Interviewer: A phenylalanine on a target strand, ringed by binder side chains, marks this site on a DUF1566 domain-containing protein from Cytophagales.

The target sequence is: MEIGDAYQGGIIAYILQDVDPGYVAGETHGIITALEDQGFAAWGCFEGLIVGTSTAIGTGAANTIAIVNSCAEAGIAAKLCDDLVIVEYDDWYLPSKDELNKLYLNSEAIGGFGNYFYWSSSESVDGFAWEQRFNDSGQFTNVKSNASRVRAVRAF

The starting minibinder, 68 residues long, is: MKILKAIPTEEFPDGEKYFIAIVEKDGEIEFINLSPESVPGVEIKTFEDAKKYLKENHGFDDYEKVKN

This is the structural model for those sequences.
């Protein structure tokens, strides 16, 4: 089982290491990407809402649920992931900042990424969230009302 | 919120050029992506275009210090 292998509705994008949250010795856990981007979307709820998201590996699923529950705006990045169903899998989420960085680092093996900006589920300050530029590893904030690309992931 | 700088970036491998604005919000440095994908349907080719967009759409002031 290696990064880049087809598995459980997607591509293995990362395998947890012993320093990672959720690592269990003798068990293989990680992150699966969808095969394709889900499109372009705003992060949502530009001002006056702080969802309370986290950046660490293992937090993207909870972030995604928190965003969807807190922000009713239609078509937002987290909702595109939360609504996704591929085969029998419906537990897709928007990766956290640190999970997205793992997707970047392994992007050649995963495939299907553009050299553009992808949203994470992680906030910065009020009105801003983290995204990552896939052509040079740059991690930047952007206003929650602007669009960026969305690539859904799930945990295994 | 204040515009500190808008920096033209290197082109993407496909030759597309865009700006990333550097702004100050609540004492923190933040970035705003002004690429065509991030702000579709808006043509931002100069620093003045970037400032106009940020002022009109997000209420940023020109680069000047706020007095208390």
């Amino acid at each position: 089982m290696e990064i880049g292998d087809a598995y459980q509705g997607g591509i293995i994008a990362y395998i947890l290491q012993d320093v990672d949250p959720g690592y269990v010795a003798g068990e293989t856990h990680g992150i699966i990407t969808a095969l394709e981007d889900q499109g372009f979307a705003a992060w949502g709820c530009f001002e006056g809402l702080i969802v309370g998201t986290s950046t660490a590996i293992g937090t993207g699923a909870a972030n995604t649920i928190a965003i969807v529950n807190s922000c009713a705006e239609a078509g937002i990045a987290a909702k595109l992931c939360d609504d996704l169903v591929i085969v029998e899998y419906d537990d897709w989420y928007l990766p956290s900042k640190d999970e997205l960085n793992k997707l970047y680092l392994n992007s050649e093996a995963i495939g299907g990424f553009g050299n553009y900006f992808y949203w994470s589920s992680s906030e910065s300050v009020d009105g801003f969230a983290w995204e990552q530029r896939f052509n040079d590893s740059g991690q930047f904030t952007n206003v929650k009302s602007n669009a960026s690309r969305v690539r859904a992931v799930r945990a295994f | 919120m204040k515009i500190l700088k808008a920096i033209p970036t290197e082109e993407f491998p496909d030759g597309e050029k865009y700006f990333i604005a550097i702004v100050e919000k609540d004492g923190e440095i933040e970035f705003i992506n002004l690429s065509p994908e991030s702000v579709p349907g808006v043509e931002i080719k100069t620093f003045e275009d970037a400032k106009k967009y940020l002022k009109e759409n997000h209420g940023f002031d020109d680069y000047e210090k706020v007095k208390n």

How do they meet?

Designer: That residue is the target's Phe128, touched by the binder's second and third strands. The third also runs along target Phe140 to Val143, and the following loop reaches target Arg149. All structures and outcomes here are computed predictions, with no binding measured.

Interviewer: What happens with binder Pro13 to Phe, Glu30 to His and His58 to Gln?

Designer: The mutant ranks far worse than the start, our reference. No reliable placement emerges. Glu30 normally hydrogen-bonds to target Ser124 and Thr141, helix residue His58 touches target Phe46 and Val143, and loop residue Pro13 has no lasting contact. Any of these mutations could be responsible.

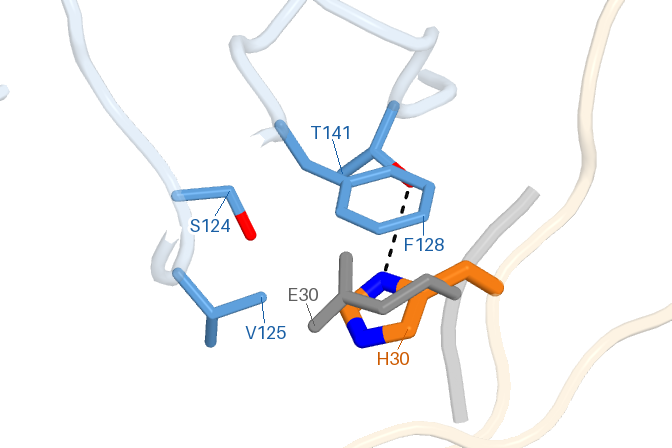
Binder Glu30 to His beside target Ser124, Val125, Phe128 and Thr141, with the old side chain gray, the new one orange and target residues blue. Only one of the repeated predictions is pictured each time, with dashes for its possible hydrogen bonds; only those that persist from model to model count as bonds in the text.

Interviewer: And Lys65 to Glu?

Designer: A large predicted loss. Lys65, in the second helix, makes no persistent contact with the target, yet reversing its charge leaves the docking uncertain. The contacts don't explain this.

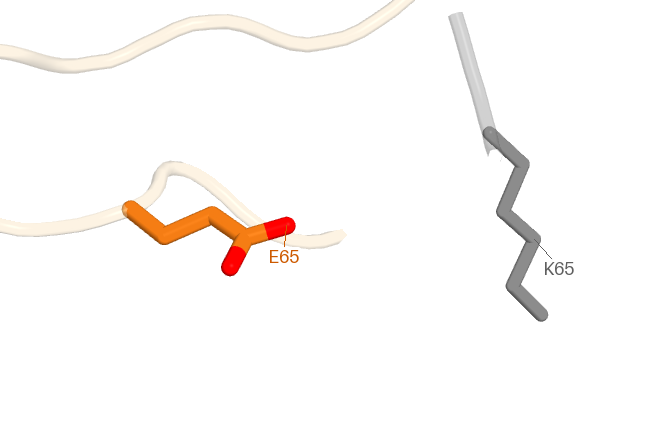
Binder Lys65 to Glu, overlaid on the reference pose, with no target residue close enough to draw.

Interviewer: What about Glu37 to Leu?

Designer: The modelled interface deteriorates sharply. This loop glutamate lies against target Phe40 and Tyr116 and forms a salt bridge with target Arg149. Leucine cannot pair with that positive charge, which may be why the mutant finds no dependable position.

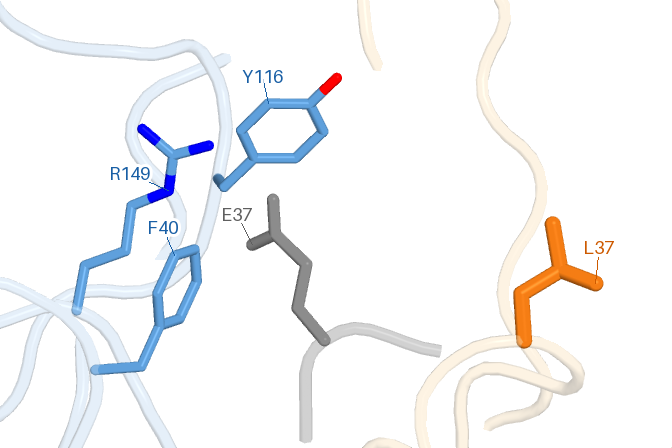
Binder Glu37 to Leu, overlaid on the reference pose, near target Phe40, Tyr116 and Arg149.

Interviewer: Asn33 to Thr, with His58 to Phe?

Designer: That pair is computed to be strongly unfavorable, with no clear binding mode. Asn33, on the third strand, hydrogen-bonds to target Glu131 and, through its backbone, to target Asn142 and Asn146. Shorter, branched threonine might upset that network, but neither mutation is isolated.

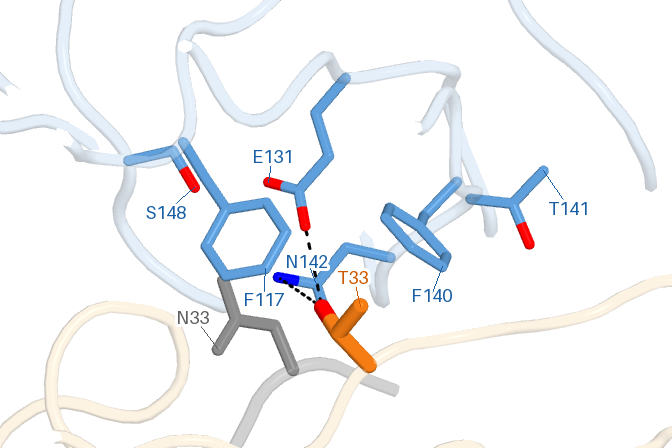
Binder Asn33 to Thr among target residues including Phe117, Glu131 and Asn142.

Interviewer: How about Lys25 to Leu, Glu28 to Val and Phe31 to His?

Designer: A predicted gain, and this mutant becomes the reference. On the second strand, Leu25 still touches target Phe128 but gives up lysine's hydrogen bond to the target's Asp126 backbone. On the third, Val28 only grazes target Val125, where glutamate packed. His31 stays against target Phe140 and adds hydrogen bonding to target Thr141, though the backbone bond to target Asn142 drops out, as does binder His58's contact with target Phe46. A ring that both packs and hydrogen-bonds plausibly suits this spot, but the credit belongs to the set.

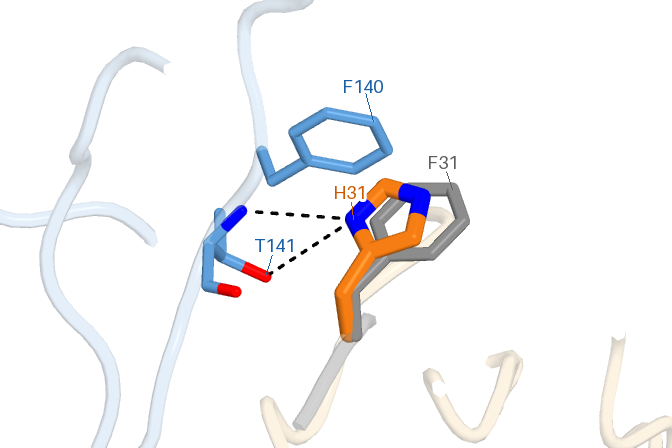
Binder Phe31 to His beside target Phe140 and Thr141.

Interviewer: What do Ile20 to Thr, Asn33 to Thr and Val66 to Phe do?

Designer: They rank far worse, and the placement becomes unreliable. Ile20, on the second strand, covers target Phe117 and Phe140, rings that probably suit polar threonine less well. However, Asn33 changes too, as does Val66, which has no regular target contact.

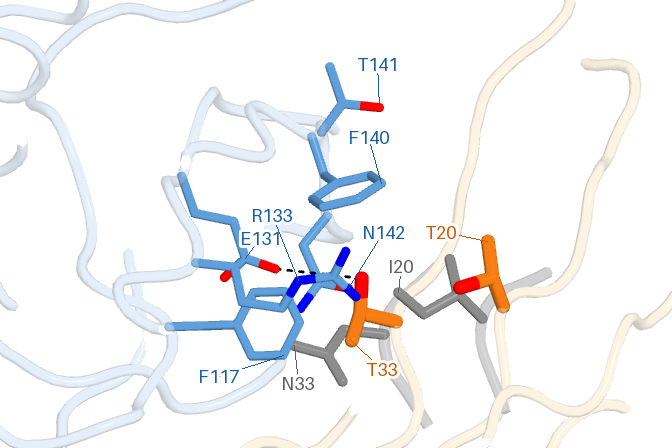
Binder Asn33 to Thr and Ile20 to Thr near target Phe117, Glu131, Phe140 and Asn142.

Interviewer: And Glu10 to His?

Designer: The predicted loss is large. In the reference, this first-strand glutamate forms a salt bridge with target Arg133, while histidine holds no lasting contact. With nothing else mutated, the missing charge pair is the likely cause.

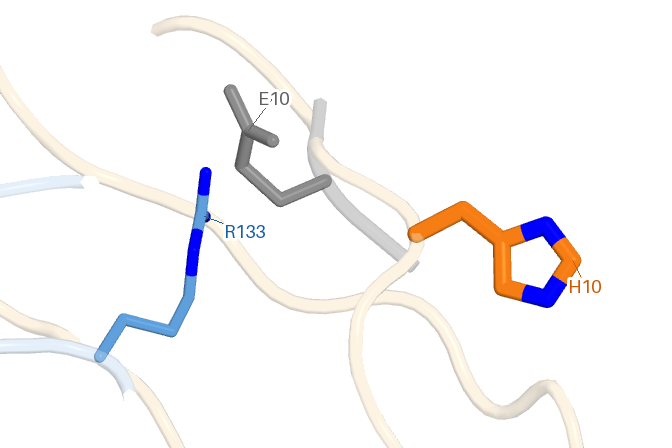
Binder Glu10 to His beside target Arg133.

Interviewer: Glu30 to Asn, together with Pro40 to Ile?

Designer: This mutant ranks worse. Asn30 keeps the hydrogen bonds to target Ser124 and Thr141, but shifts its packing from target Val125 to Thr141. Loop position 40 merely brushes target Ala147 either way. Elsewhere, binder Glu10 loses its salt bridge and binder His31 a hydrogen bond to target Thr141, so the cost may be indirect.

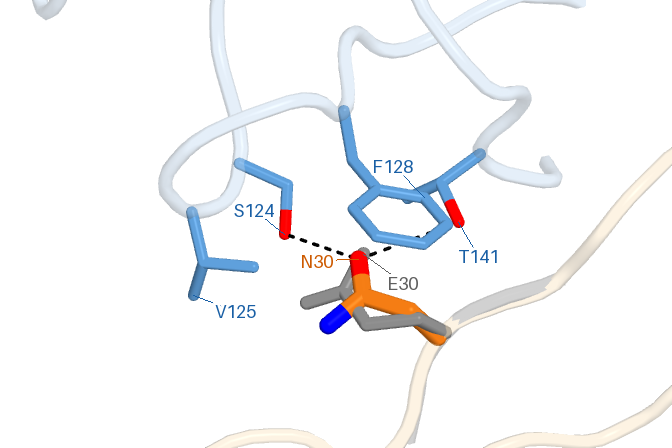
Binder Glu30 to Asn with target Ser124, Val125, Phe128 and Thr141.

Interviewer: What comes of Leu25 to Phe, His31 to Tyr and Glu37 to Phe?

Designer: The modelled interface deteriorates severely, leaving no trustworthy arrangement. Phe37 cannot form the salt bridge to target Arg149, echoing leucine there. Bulkier residues at 25 and 31 might also crowd target Phe128 and Thr141.

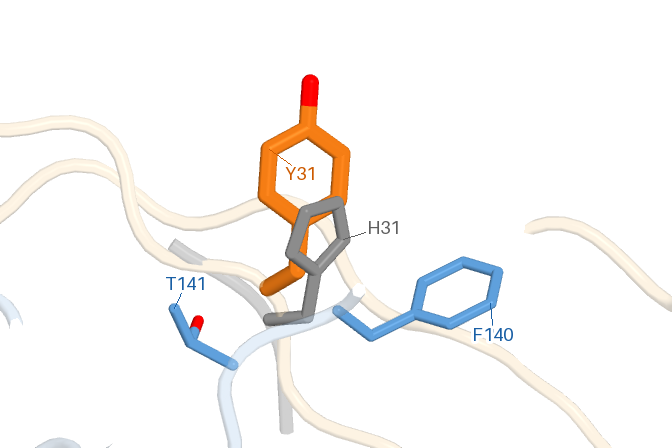
Binder His31 to Tyr, overlaid on the reference pose, beside target Phe140 and Thr141.

Interviewer: And Ile3 to Thr?

Designer: It is computed to be favorable, so Thr3 joins the reference. Neither side chain at this first-strand position touches the target consistently, so the contacts leave the gain unexplained.

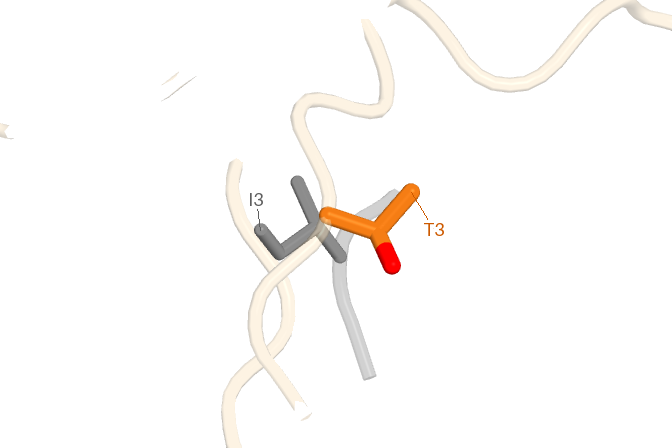
Binder Ile3 to Thr, with no target residue near enough to show.

Interviewer: How do Leu25 to Asp, His31 to Leu and Asn33 to Met fare?

Designer: They bring a large predicted loss and no settled docking. Aspartate would put charge beside target Phe128, while leucine and methionine lack the polar groups suited to target Thr141 and Glu131. Each is a plausible contributor.

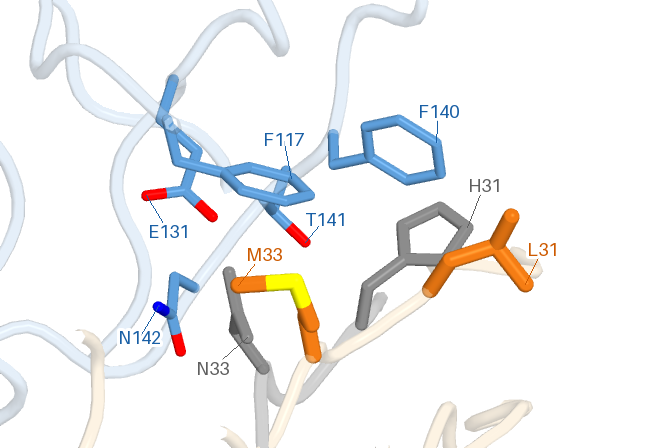
Binder His31 to Leu and Asn33 to Met near target Phe117, Glu131, Phe140, Thr141 and Asn142.

Interviewer: What about Pro8 to Lys with His58 to Phe?

Designer: The modelled interface improves, and both mutations enter the reference. Position 8, on the first strand, has no stable target contact before or after. His58 reaches only target Val143, whereas Phe58 also meets target Phe46, a reasonable match for a nonpolar ring. Binder Lys2 gains a salt bridge to target Glu47, and binder Phe12 and Phe60 pick up target Phe117 and Phe128, respectively. Neither mutation earns sole credit, but Phe58's presence here casts suspicion on Thr33 in their earlier pairing.

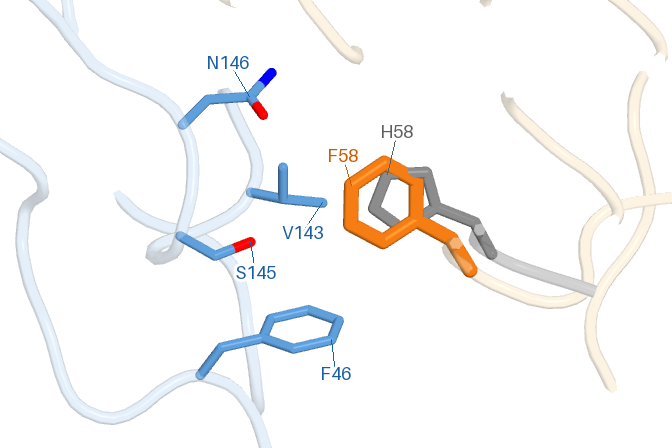
Binder His58 to Phe with target Phe46, Val143, Ser145 and Asn146.

Interviewer: Val28 to Gln and Pro40 to Gln?

Designer: The ranking is essentially unchanged, so the reference stays. Gln28 touches target Val125 as valine does, and Gln40 rests more fully on target Ala147. Binder Tyr53 gains a hydrogen bond to target Asn146, while binder Ser38 loses one to the target's Ala147 backbone, perhaps an even trade.

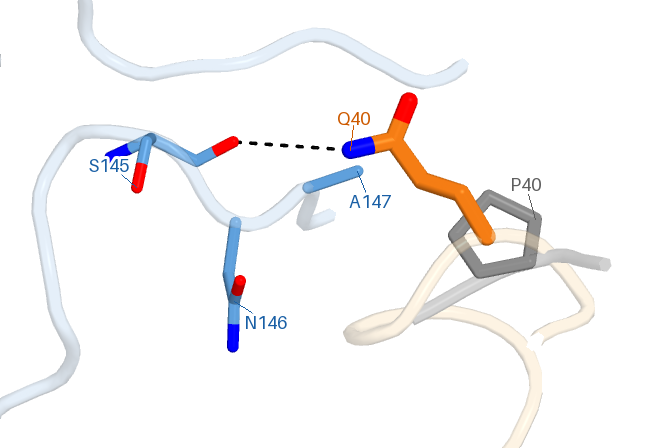
Binder Pro40 to Gln near target Ser145, Asn146 and Ala147.

Interviewer: And Lys2 to Arg, Glu30 to Asn and Ile32 to Phe?

Designer: That set is computed to be unfavorable. Arg2 preserves the bridge to target Glu47, Asn30 again leaves target Val125, and third-strand Phe32 touches target Phe128 and Val143 like isoleucine. Binder His31 and Tyr53 gain hydrogen bonds, but binder Asn33 and Ser38 lose theirs to target Asn146. The larger ring may nudge the strand, though Asn30 is also suspect.

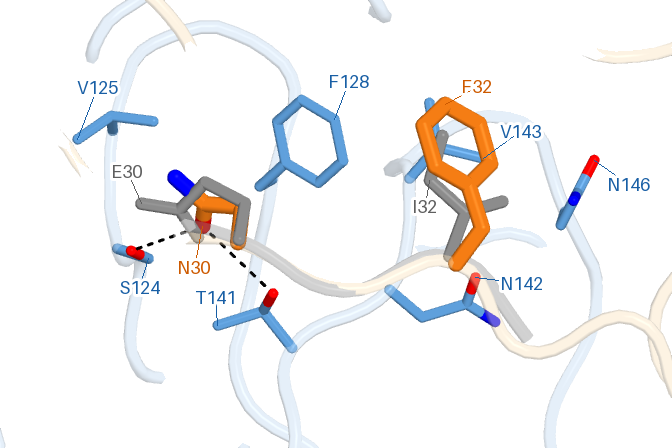
Binder Glu30 to Asn and Ile32 to Phe among target residues including Val125, Phe128, Val143 and Asn146.

Interviewer: What happens with Asn33 to Leu, Glu37 to Arg and Val39 to Ala?

Designer: The mutant ranks far worse and cannot be placed with confidence. Leucine's side chain cannot hydrogen-bond to target Glu131, and arginine would probably repel target Arg149. Loop residue Val39 only skims target Asn146, making it a less obvious cause.

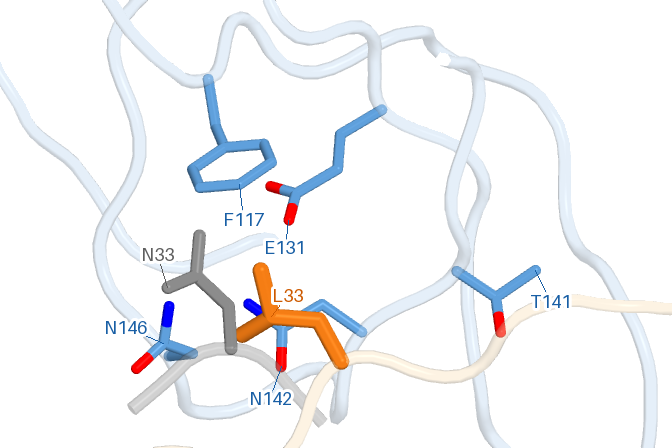
Binder Asn33 to Leu with target Phe117, Glu131, Thr141, Asn142 and Asn146.

Interviewer: How about Val23 to Ala, Glu30 to Gln and Glu37 to Arg?

Designer: A large predicted loss, with the docking unresolved. Alanine offers target Phe128 less surface than second-strand Val23, glutamine removes the charge beside target Ser124 and Thr141, and Arg37 would again face a like charge. Their shares cannot be separated.

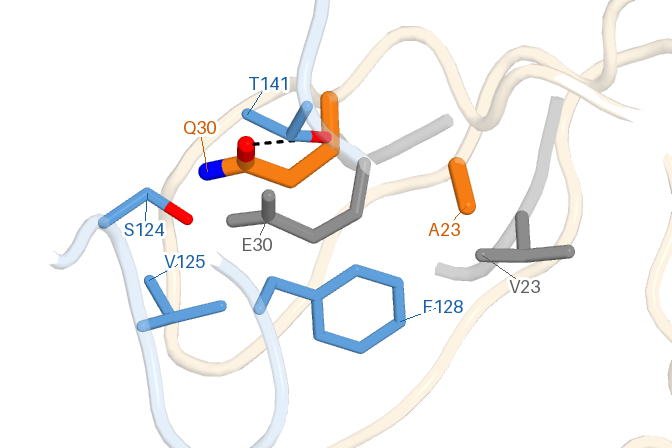
Binder Glu30 to Gln and Val23 to Ala near target Ser124, Val125, Phe128 and Thr141.

Interviewer: Which design is best overall?

Designer: The one carrying Ile3 to Thr, Pro8 to Lys, Lys25 to Leu, Glu28 to Val, Phe31 to His and His58 to Phe. It ranks far better than the start, and its interface is confidently predicted.

Its sequence is: MKTLKAIKTEEFPDGEKYFIAIVELDGVIEHINLSPESVPGVEIKTFEDAKKYLKENFGFDDYEKVKN

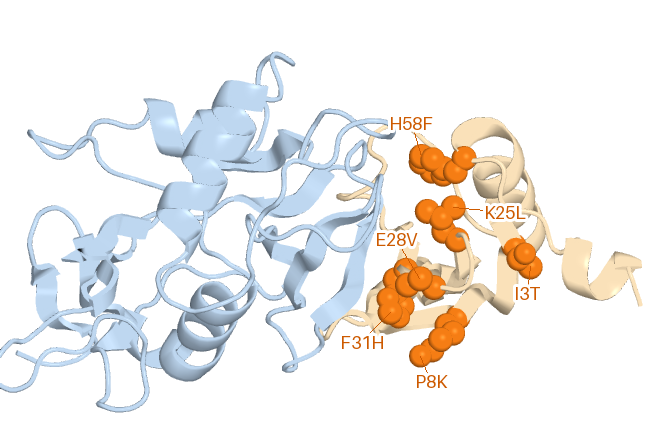
The whole final complex, with the target pale blue, the binder pale orange and side chains that differ from the start as orange spheres.

Interviewer: So what does this target want from a binder?

Designer: The predictions favor nonpolar cover for its aromatic rings: binder Val23, Leu25, Ile32 and Phe60 around target Phe128; binder Phe12, Tyr18 and Ile20 over target Phe117; and binder Phe58 against target Phe46.

They also favor precise polar partners. Binder Glu10 and Glu37, paired with target Arg133 and Arg149, have the clearest support, since replacing either alone brings a large predicted loss. Along the binder's third strand, Glu30, His31 and Asn33 supply hydrogen bonds, although their evidence comes from combined mutations. Positions 28 and 40 appear more forgiving.

The predictions argue against removing those acids, making position 33 branched or hydrophobic, and assuming that a charge reversal away from the interface, as at Lys65, is harmless.